# Fitting a minibinder to an InsJ-like helix-turn-helix protein

A tyrosine on one of the target's helices sits at the heart of this site, with arginines and hydrophobic side chains nearby. The target is the insertion element IS150 protein InsJ-like helix-turn-helix domain-containing protein, and its partner is a 78-residue minibinder.

Target sequence: MAPPSKPDSKPLSLAESGTVNPHAQDVQDAAFIDSDFFDPRDLVQVRYEMLRRVRTEGQTIVDIATRFGVSRPTFYKAQADFEREGLAGLLPVKRGPHGPHKITDEVMAFIEAARAQEEGLDAQGLVERIAQHFGLAVHRRTVERALARSKKKRR

Starting binder: ELLKKAEKIFKEFKKYYKENKELFNKVGLDEKILEEIEKAFFAEVKEFVKEGKKEPNIGDAFSFSFLIRYFLLIKKLQ

Co-folded model of the target and the binder:
């Protein structure tokens, strides 16, 4: 009997940050099976682990690329990015191919609560609080637009 | 519950970190920074639980990707 299905917010978080592995179904490595920590849907984790396997355990690129569901050119690009930029190099493109991040109702409620508790909390401070609380990187202008919309709605 | 999930996942991350310590250190994630991330993360999780929000996605969204982005954010703030 499979374990009961539970709500899983991780795919949403990965999608919002642009770090979804589009080839998650092709990841066959045993470490990614039935793990709360290793998740084939997490592009950053897959990239780090495949690079680690080659670099620190001496596994071949051909074998690792196959087991991790990536092409060899994709592996080499990820490797070069990691060597050049470290952990930052594991992130996909500098900004997502999707449009601007949007602020959900939950994030908006957090913004309003934070401003109610701290007078003078500006948009930049809110960007930092949102990143700390939700792990989301939103632009300052996105926060500014959300605050403008909130004021109009109250009136 | 959110706190228990966060504790379990962070424990697994620390185990993974210890097994891969040299590589993590080379890319700037040393044990001191890991401890700072842990303290800040759990302080936020505990505060969120006290406020009565039982299902924010912070604990359930916990992923390696999230940890790396959080680390990079903290590093910028220093």
């Amino acid at each position: 009997m499979a374990p009961p299905s539970k709500p899983d917010s991780k795919p949403l978080s990965l999608a919002e940050s642009g770090t979804v592995n589009p080839h998650a179904q092709d990841v066959q490595d045993a470490a990614f099976i039935d793990s709360d920590f290793f998740d084939p849907r997490d592009l950053v984790q897959v990239r780090y682990e495949m690079l680690r396997r080659v670099r620190t355990e001496g596994q071949t690129i051909v074998d690792i690329a196959t087991r991790f569901g990536v092409s060899r050119p994709t592996f080499y690009k990820a490797q070069a990015d990691f060597e050049r930029e470290g952990l930052a190099g594991l992130l996909p493109v500098k900004r997502g191919p999707h449009g601007p991040h949007k602020i959900t109702d939950e994030v908006m409620a957090f913004i309003e609560a934070a401003r109610a508790q701290e007078e003078g909390l500006d948009a930049q401070g809110l960007v930092e609080r949102i990143a700390q609380h939700f792990g989301l990187a939103v632009h300052r202008r996105t926060v500014e637009r959300a605050l403008a919309r909130s004021k109009k709605k109250r009136r | 519950e959110l706190l228990k999930k966060a504790e379990k996942i962070f424990k697994e991350f620390k185990k993974y970190y210890k097994e891969n310590k040299e590589l993590f250190n080379k890319v700037g994630l040393d044990e001191k920074i890991l401890e700072e991330i842990e303290k800040a993360f759990f302080a936020e999780v505990k505060e969120f639980v006290k406020e009565g929000k039982k299902e924010p996605n912070i604990g359930d969204a916990f992923s390696f990707s999230f940890l790396i982005r959080y680390f990079l954010l903290i590093k910028k703030l220093q």

All structures and outcomes here are computed by prediction, with no laboratory measurement behind them. Each mutant alters the binder and is built from, and compared with, the best design so far.

## 1. Y16R + R69E

Binder Tyr16, in helix 1, lies against target Phe37, Phe38 and Tyr48 and hydrogen-bonds to Glu49. Binder Arg69, in helix 3, touches target Ser17. Is this mutant a predicted improvement?

Result: No, a large step backward. No reliable binding position emerges. Losing the well-connected tyrosine ring is a likely cause, though neither mutation is tested alone.

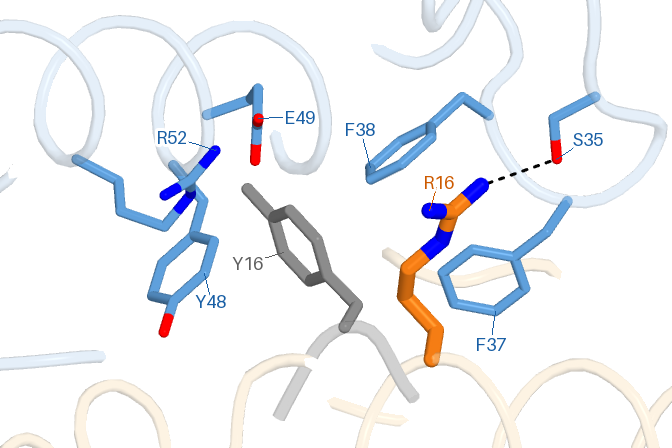
Y16R near target Phe37, Tyr48 and Glu49, with the old side chain gray, the new one orange and target residues blue. In every panel, a dashed line is a polar contact in that particular model; a bond that most other predictions lack is treated as absent in the text.

## 2. A61Q + L72W

The backbone of binder loop residue Ala61 hydrogen-bonds to target Ser9, while Leu72 in binder helix 3 meets target Ala88 and Leu91. Is this predicted to be a worse binder?

Result: Yes, far worse. Its placement becomes uncertain, so contacts offer no explanation. Tryptophan may be too bulky for the leucine's space.

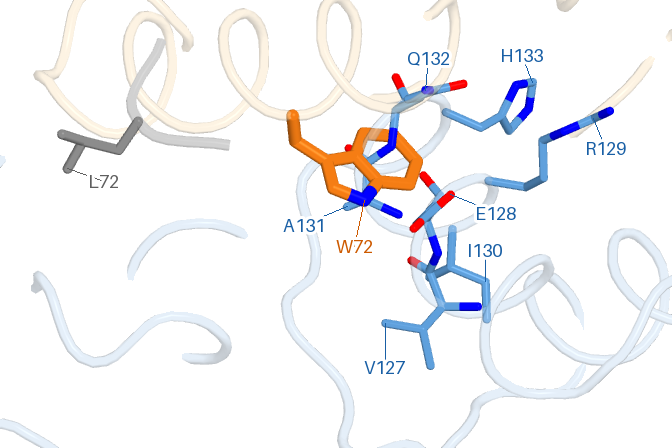
L72W overlaid on the earlier pose, with target Val127 through His133.

## 3. F13N + Y16F

Binder Phe13 and Tyr16 both rest on target Phe37, and the tyrosine also hydrogen-bonds to target Glu49. What verdict does the prediction give?

Result: Unfavourable; computed binding falls sharply. The complex cannot be modelled with confidence. Removing an aromatic ring at 13, the hydroxyl at 16, or both could loosen helix 1.

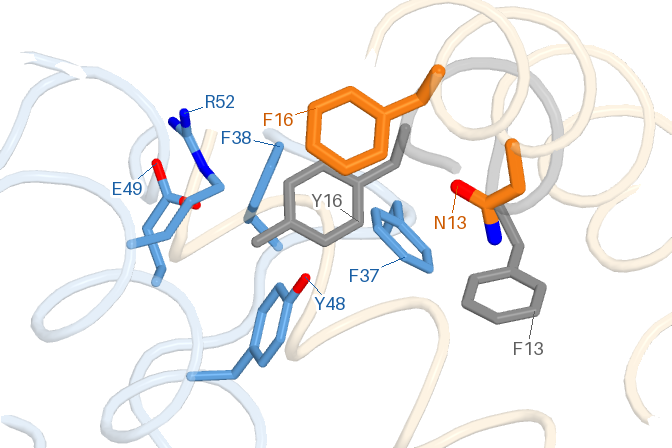
F13N + Y16F overlaid on the earlier pose, with target Phe37, Tyr48 and Glu49.

## 4. E12K + F64Y

Binder Glu12, in helix 1, touches target Phe37. Binder Phe64, in helix 3, nestles among target Val44, Gln45 and Tyr48. Would this be a step backward?

Result: Yes, predicted binding worsens greatly. There is no dependable pose to inspect. The charge reversal or a poorly accommodated hydroxyl might be responsible.

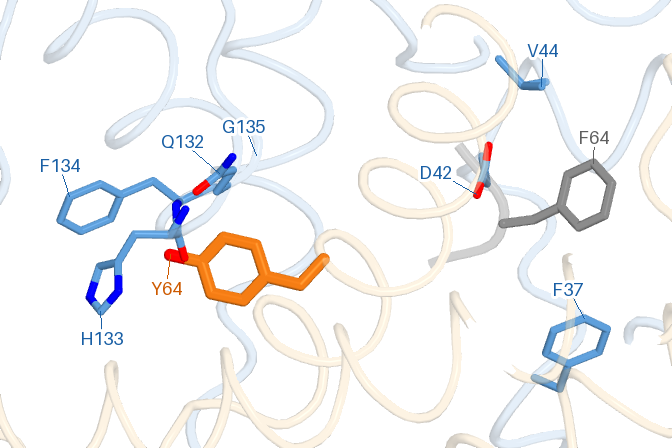
F64Y overlaid on the earlier pose, with target Phe37, Asp42 and Val44.

## 5. A61L + F71A

Binder Ala61 has its backbone hydrogen bond to target Ser9, and Phe71 in binder helix 3 leans on target Leu87. Does this mutant improve on the best design so far?

Result: Yes, a predicted improvement, and both mutations carry forward. Binder Leu61 has no lasting contact, Ala71 only grazes target Leu87, and binder Asp60 now meets target Ser13. The contacts do not readily explain the gain.

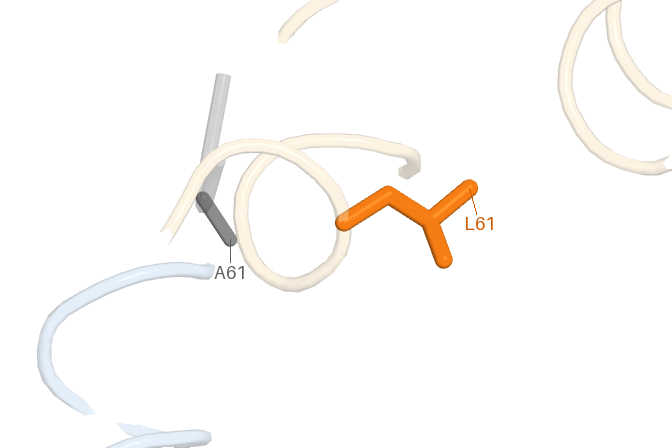
A61L with the old binder overlaid on the new pose and no target residue close enough to draw.

## 6. F13M + I58T + D60S + S63E

Binder Phe13 rests on target Phe37. In the binder's loop, Ile58 skims target Ser9, Asp60 meets target Ser13, and Ser63 brushes target Lys10, Leu14 and Asp42. Is weaker binding expected?

Result: Yes, much weaker in the prediction, which cannot settle on a pose. Plausible causes include the lost ring at 13 and a new negative charge near target Asp42.

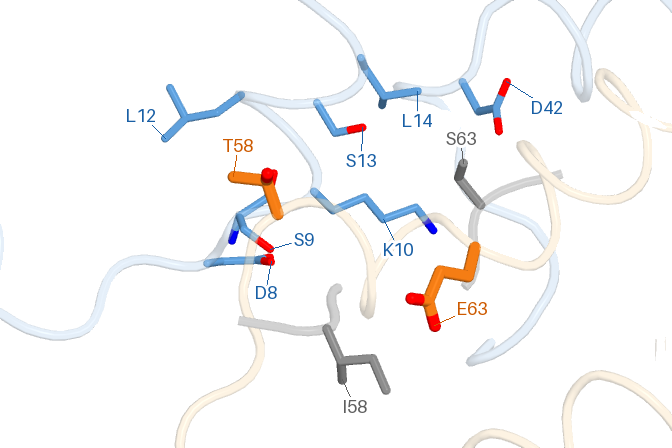
S63E + I58T overlaid on the earlier pose, with target Ser9, Lys10 and Asp42.

## 7. S65V + L72K

In binder helix 3, Ser65 hydrogen-bonds to target Thr19 and, through its backbone, Asp42. Binder Leu72 covers target Leu87, Ala88 and Leu91. What is the verdict?

Result: Unfavourable; predicted binding drops steeply. No trustworthy arrangement is found. Valine has no hydroxyl and lysine brings charge to a hydrophobic patch, so either could be at fault.

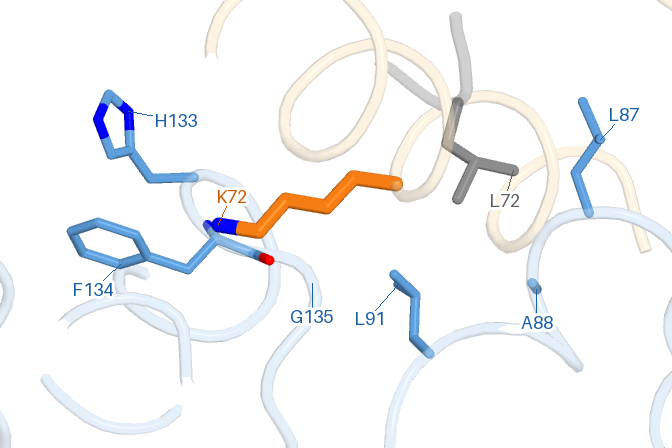
L72K overlaid on the earlier pose, with target Leu87, Ala88 and Leu91.

## 8. F24M + K26I

In binder helix 1, Phe24 presses on target Tyr48, and Lys26 sits near the likewise positive target Arg55. Would this set the binder back?

Result: Yes, modelled binding worsens. Binder Met24 still meets target Tyr48, Ile26 hardly reaches target Arg55, and binder Ser65 gains a hydrogen bond to target Asp42. Losing ring-to-ring contact may outweigh any relief from repulsion.

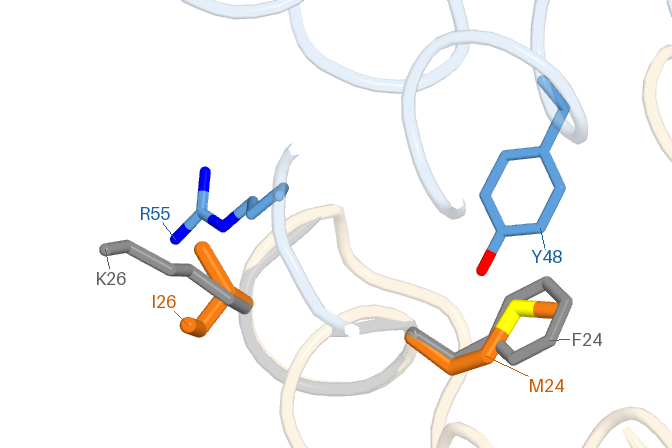
F24M + K26I beside target Tyr48 and Arg55.

## 9. V27G + R69K

Binder Val27, in helix 1, contacts target Phe82, Gly86 and Leu87. Binder Arg69 lies against target Ser17 and Leu91. Is this an improvement?

Result: Yes, predicted binding improves, and both mutations are kept. The binder shifts, and its Gly27 forms a backbone-to-backbone hydrogen bond with target Leu87. Binder Lys69 hydrogen-bonds to the backbone of target Ser17, and binder Lys26 gains a salt bridge to target Glu83. Glycine may let the backbones approach, although its contribution is not isolated.

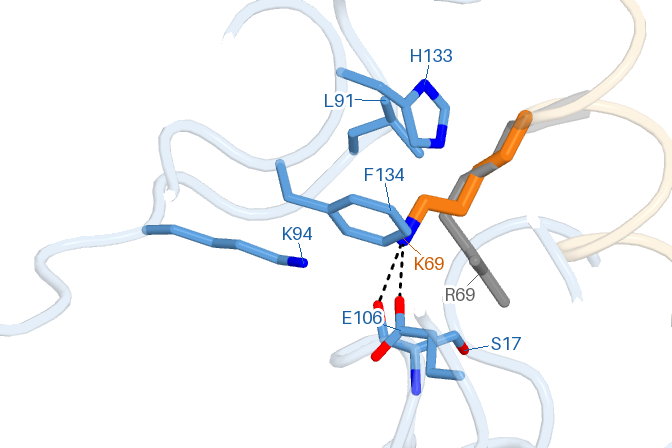
R69K near target Ser17, Leu91 and Lys94, with the old binder overlaid on the new pose.

## 10. K26W + I74Q

Binder Lys26 touches target Arg55 and Phe82 and pairs with Glu83. Binder Ile74, in helix 3, has no consistent target partner. Does this mutant bind worse?

Result: Yes, it is predicted to bind worse. Binder Trp26 spreads over target Phe82, Glu83 and Gly86, while binder Gln74 stays uninvolved. The new packing probably does not repay the lost salt bridge.

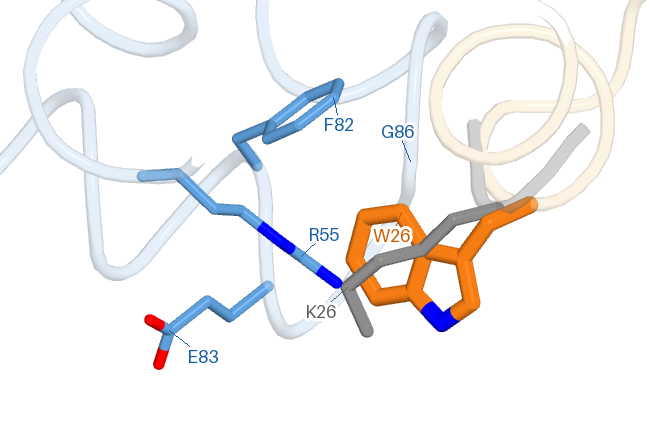
K26W beside target Arg55, Phe82, Glu83 and Gly86.

## 11. G27W + S63D

Binder Gly27 hydrogen-bonds to the backbone of target Leu87, and binder Ser63 lightly contacts target Lys10, Leu14 and Asp42. How should this pair be judged?

Result: Unfavourable; computed binding goes down. In a shifted pose, binder Trp27 touches target Leu87 without the backbone bond, and binder Asn20 loses its hydrogen bond to target Arg52. Binder Asp63 bonds to target Ser13 but sits near Asp42. Bulk and charge repulsion may both contribute.

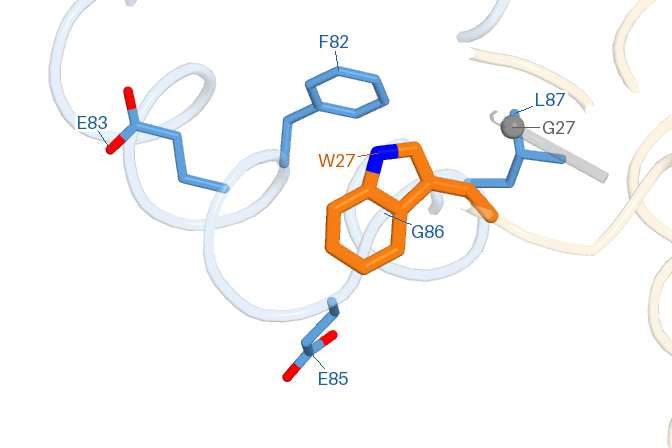
G27W beside target Glu85, Gly86 and Leu87.

## 12. I9F + N57S

Binder Ile9, in helix 1, just reaches target Asp36 and Phe37. Binder loop residue Asn57 makes no regular contact. Would this be a step backward?

Result: No, the prediction is more like standing still, and the mutant is not kept. The pose moves, binder Phe9 settles against target Phe37, and binder Ser57 grazes target Ser9. These contacts apparently bring little net benefit.

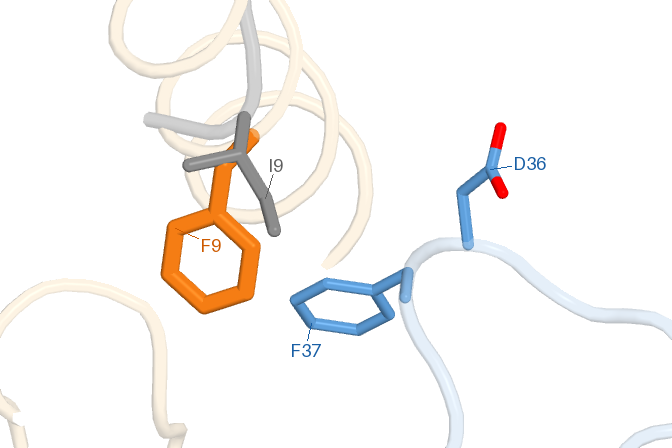
I9F beside target Asp36 and Phe37.

## 13. N20D + D60G

Binder Asn20, in helix 1, hydrogen-bonds to target Arg52, as binder Asp60 does to target Ser9. Does this beat the best design so far?

Result: No, it is a large predicted setback. Binder Asp20 turns to target Tyr48 and Arg55, binder Leu23 leaves target Tyr48 and Arg52, and binder Gly60 makes only faint contacts. New salt bridges, including binder Glu19 with target Arg52, may pull helix 1 away from its better packing.

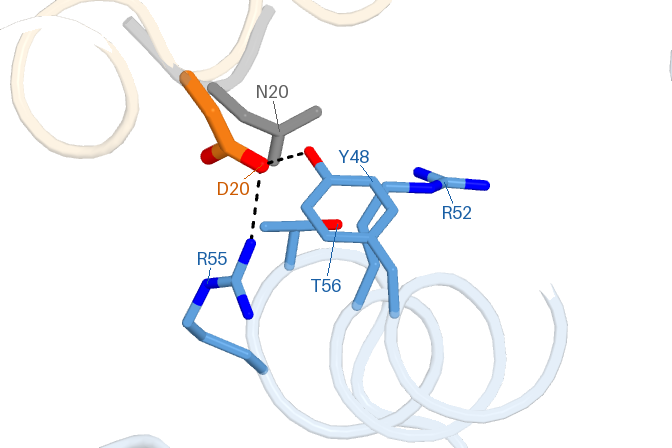
N20D near target Tyr48, Arg52 and Arg55, with the old binder overlaid on the new pose.

## 14. F24N + G59D

Binder Phe24 lies against target Tyr48, and binder loop residue Gly59 skims target Lys10. Is this a worse binder?

Result: Yes, predicted binding is far worse. The new Asn24 and Asp59 hydrogen-bond to target Tyr48 and Ser9, respectively, but the binder shifts and its Asn20 loses the bond to target Arg52. Together with mutant 8, this suggests that position 24 benefits from an aromatic ring.

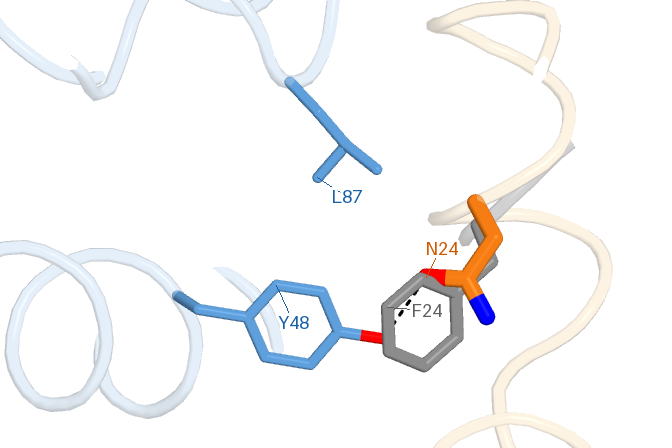
F24N beside target Tyr48 and Leu87.

## 15. F64L + Y70W

Binder Phe64 fits against target Val44, Gln45 and Tyr48. Binder Tyr70, also in helix 3, lacks a stable contact. What verdict fits?

Result: Unfavourable; modelled binding falls a long way. Binder Leu64 keeps the backbone bond to target Asp42 but packs only against Gln45. Binder Ile68 and Leu72 lose target Val44 and Leu87, respectively. With Trp70 still unengaged, the smaller side chain at 64 seems the likelier cause.

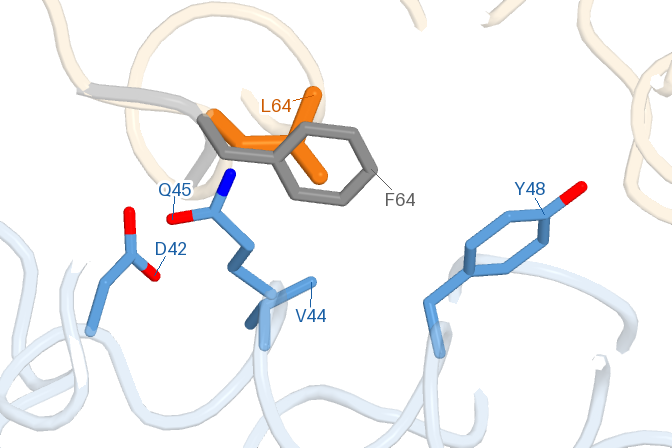
F64L beside target Asp42, Val44, Gln45 and Tyr48.

## 16. N57S + D60G + F66L + K69E

Binder Asn57 and helix 3 residue Phe66 have no persistent contacts. Binder Asp60 hydrogen-bonds to target Ser9, and binder Lys69 to target Ser17, close to positive Lys94. Would this lose ground?

Result: No, it is a predicted step forward, and all four mutations carry on. The binder shifts and engages new surface. Its Ser57 and Glu69 hydrogen-bond to target Asp8 and Thr142, and its Gly60 and Leu66 backbones to target Arg141 and Arg145, respectively. Binder Glu44, in helix 2, gains a salt bridge to target Arg145.

The wider interface probably explains the gain. Binder Ser57, Gly60 and Glu69 each appear in earlier discarded mutants, so their value may depend on the surrounding sequence.

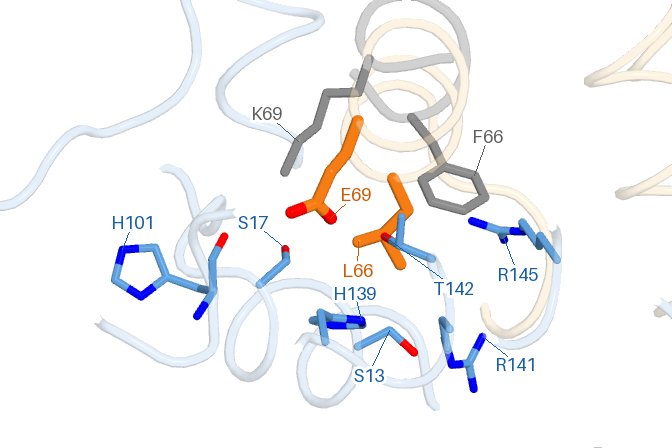
K69E + F66L beside target His139, Arg141, Thr142 and Arg145.

## 17. E12D + N20D

Binder Glu12 touches target Phe37, and binder Asn20 hydrogen-bonds to target Arg52. Is this mutant an improvement?

Result: No, a large step backward in predicted binding. Binder Asp12 retains its contact, but Asp20 again switches to target Tyr48 and Arg55. The binder moves, and its Ile9 and Phe13 leave target Phe37. The echo of mutant 13 suggests that negative charge at 20 misaligns helix 1.

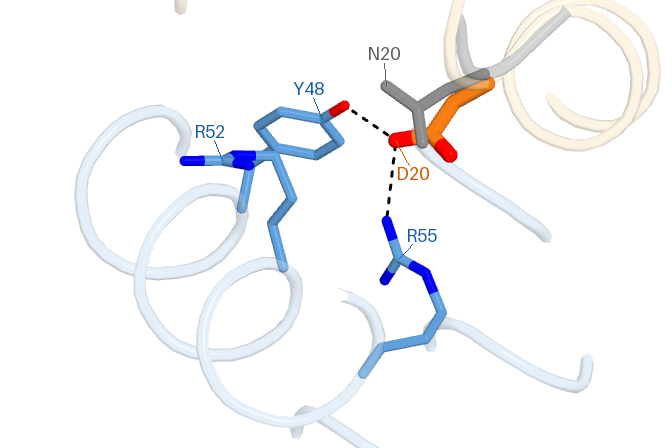
N20D with target Tyr48, Arg52 and Arg55, the old binder overlaid on the new pose.

## 18. K26E + G27N + E44D + L77D

Binder Lys26 touches target Arg55, and binder Gly27 bonds to target Leu87. Binder Glu44 pairs with target Arg141 and Arg145, while Leu77 in binder helix 3 rests on target Met108. Does binding suffer?

Result: Yes, it is predicted to be worse. Binder Glu26 forms a salt bridge with target Arg55, and binder Asn27 preserves the backbone bond. However, the shorter Asp44 reaches only target Arg141, and binder Asp77 trades target Met108 for Arg149. The new charge pairs apparently fail to offset the losses.

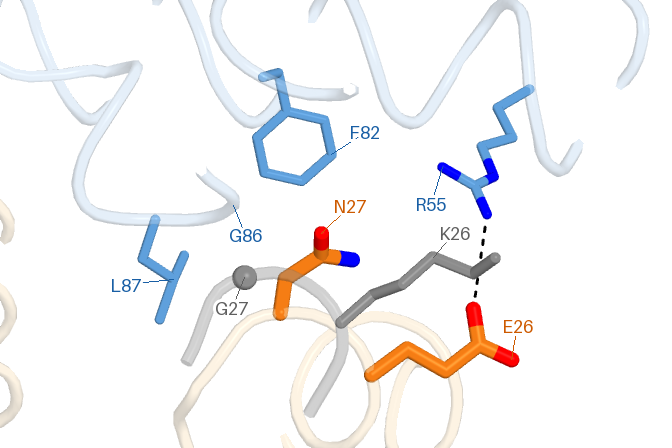
G27N + K26E beside target Arg55, Phe82, Gly86 and Leu87.

## The resulting design

Mutant 16 is the overall best. It differs from the start by V27G + N57S + D60G + A61L + F66L + R69E + F71A and is predicted to bind far better, with a confidently modelled interface.

Final binder: ELLKKAEKIFKEFKKYYKENKELFNKGGLDEKILEEIEKAFFAEVKEFVKEGKKEPSIGGLFSFSLLIEYALLIKKLQ

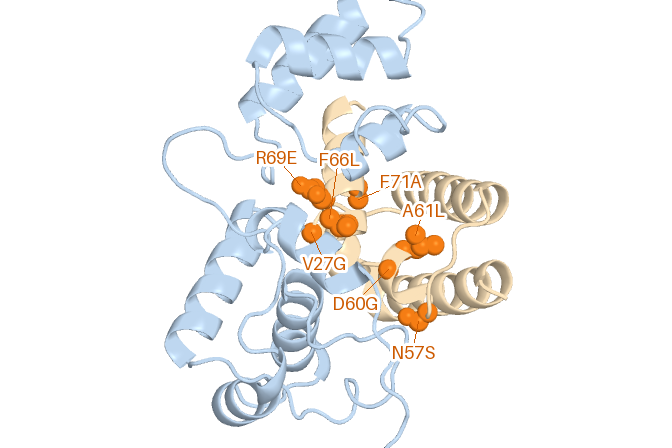
The final complex, with the target pale blue, the binder pale orange and side chains that differ from the start as orange spheres.

## What this target wants from a binder

Because the mutations come in groups, preferences at single positions are inferences. The predictions favor an aromatic core: binder Phe13 and Tyr16 against target Phe37, and binder Tyr16, Phe24 and Phe64 around target Tyr48. Beside it, they favor a neutral Asn20 bonding to target Arg52, a tiny Gly27 at the backbone of target Leu87, and hydrophobic Ile68 and Leu72 against that same leucine. Small polar serines at binder positions 63 and 65 suit target Asp42.

They also favor reaching the target's Arg141–Arg145 stretch with glutamates at binder positions 44 and 69 and backbone hydrogen bonds from 60 and 66.

On the binder, the predictions argue against aspartate at 20, acids at 63, bulk at 27, lysine or tryptophan at 72, and even conservative replacements of the core rings. A new salt bridge seldom appears worth the loss of established packing.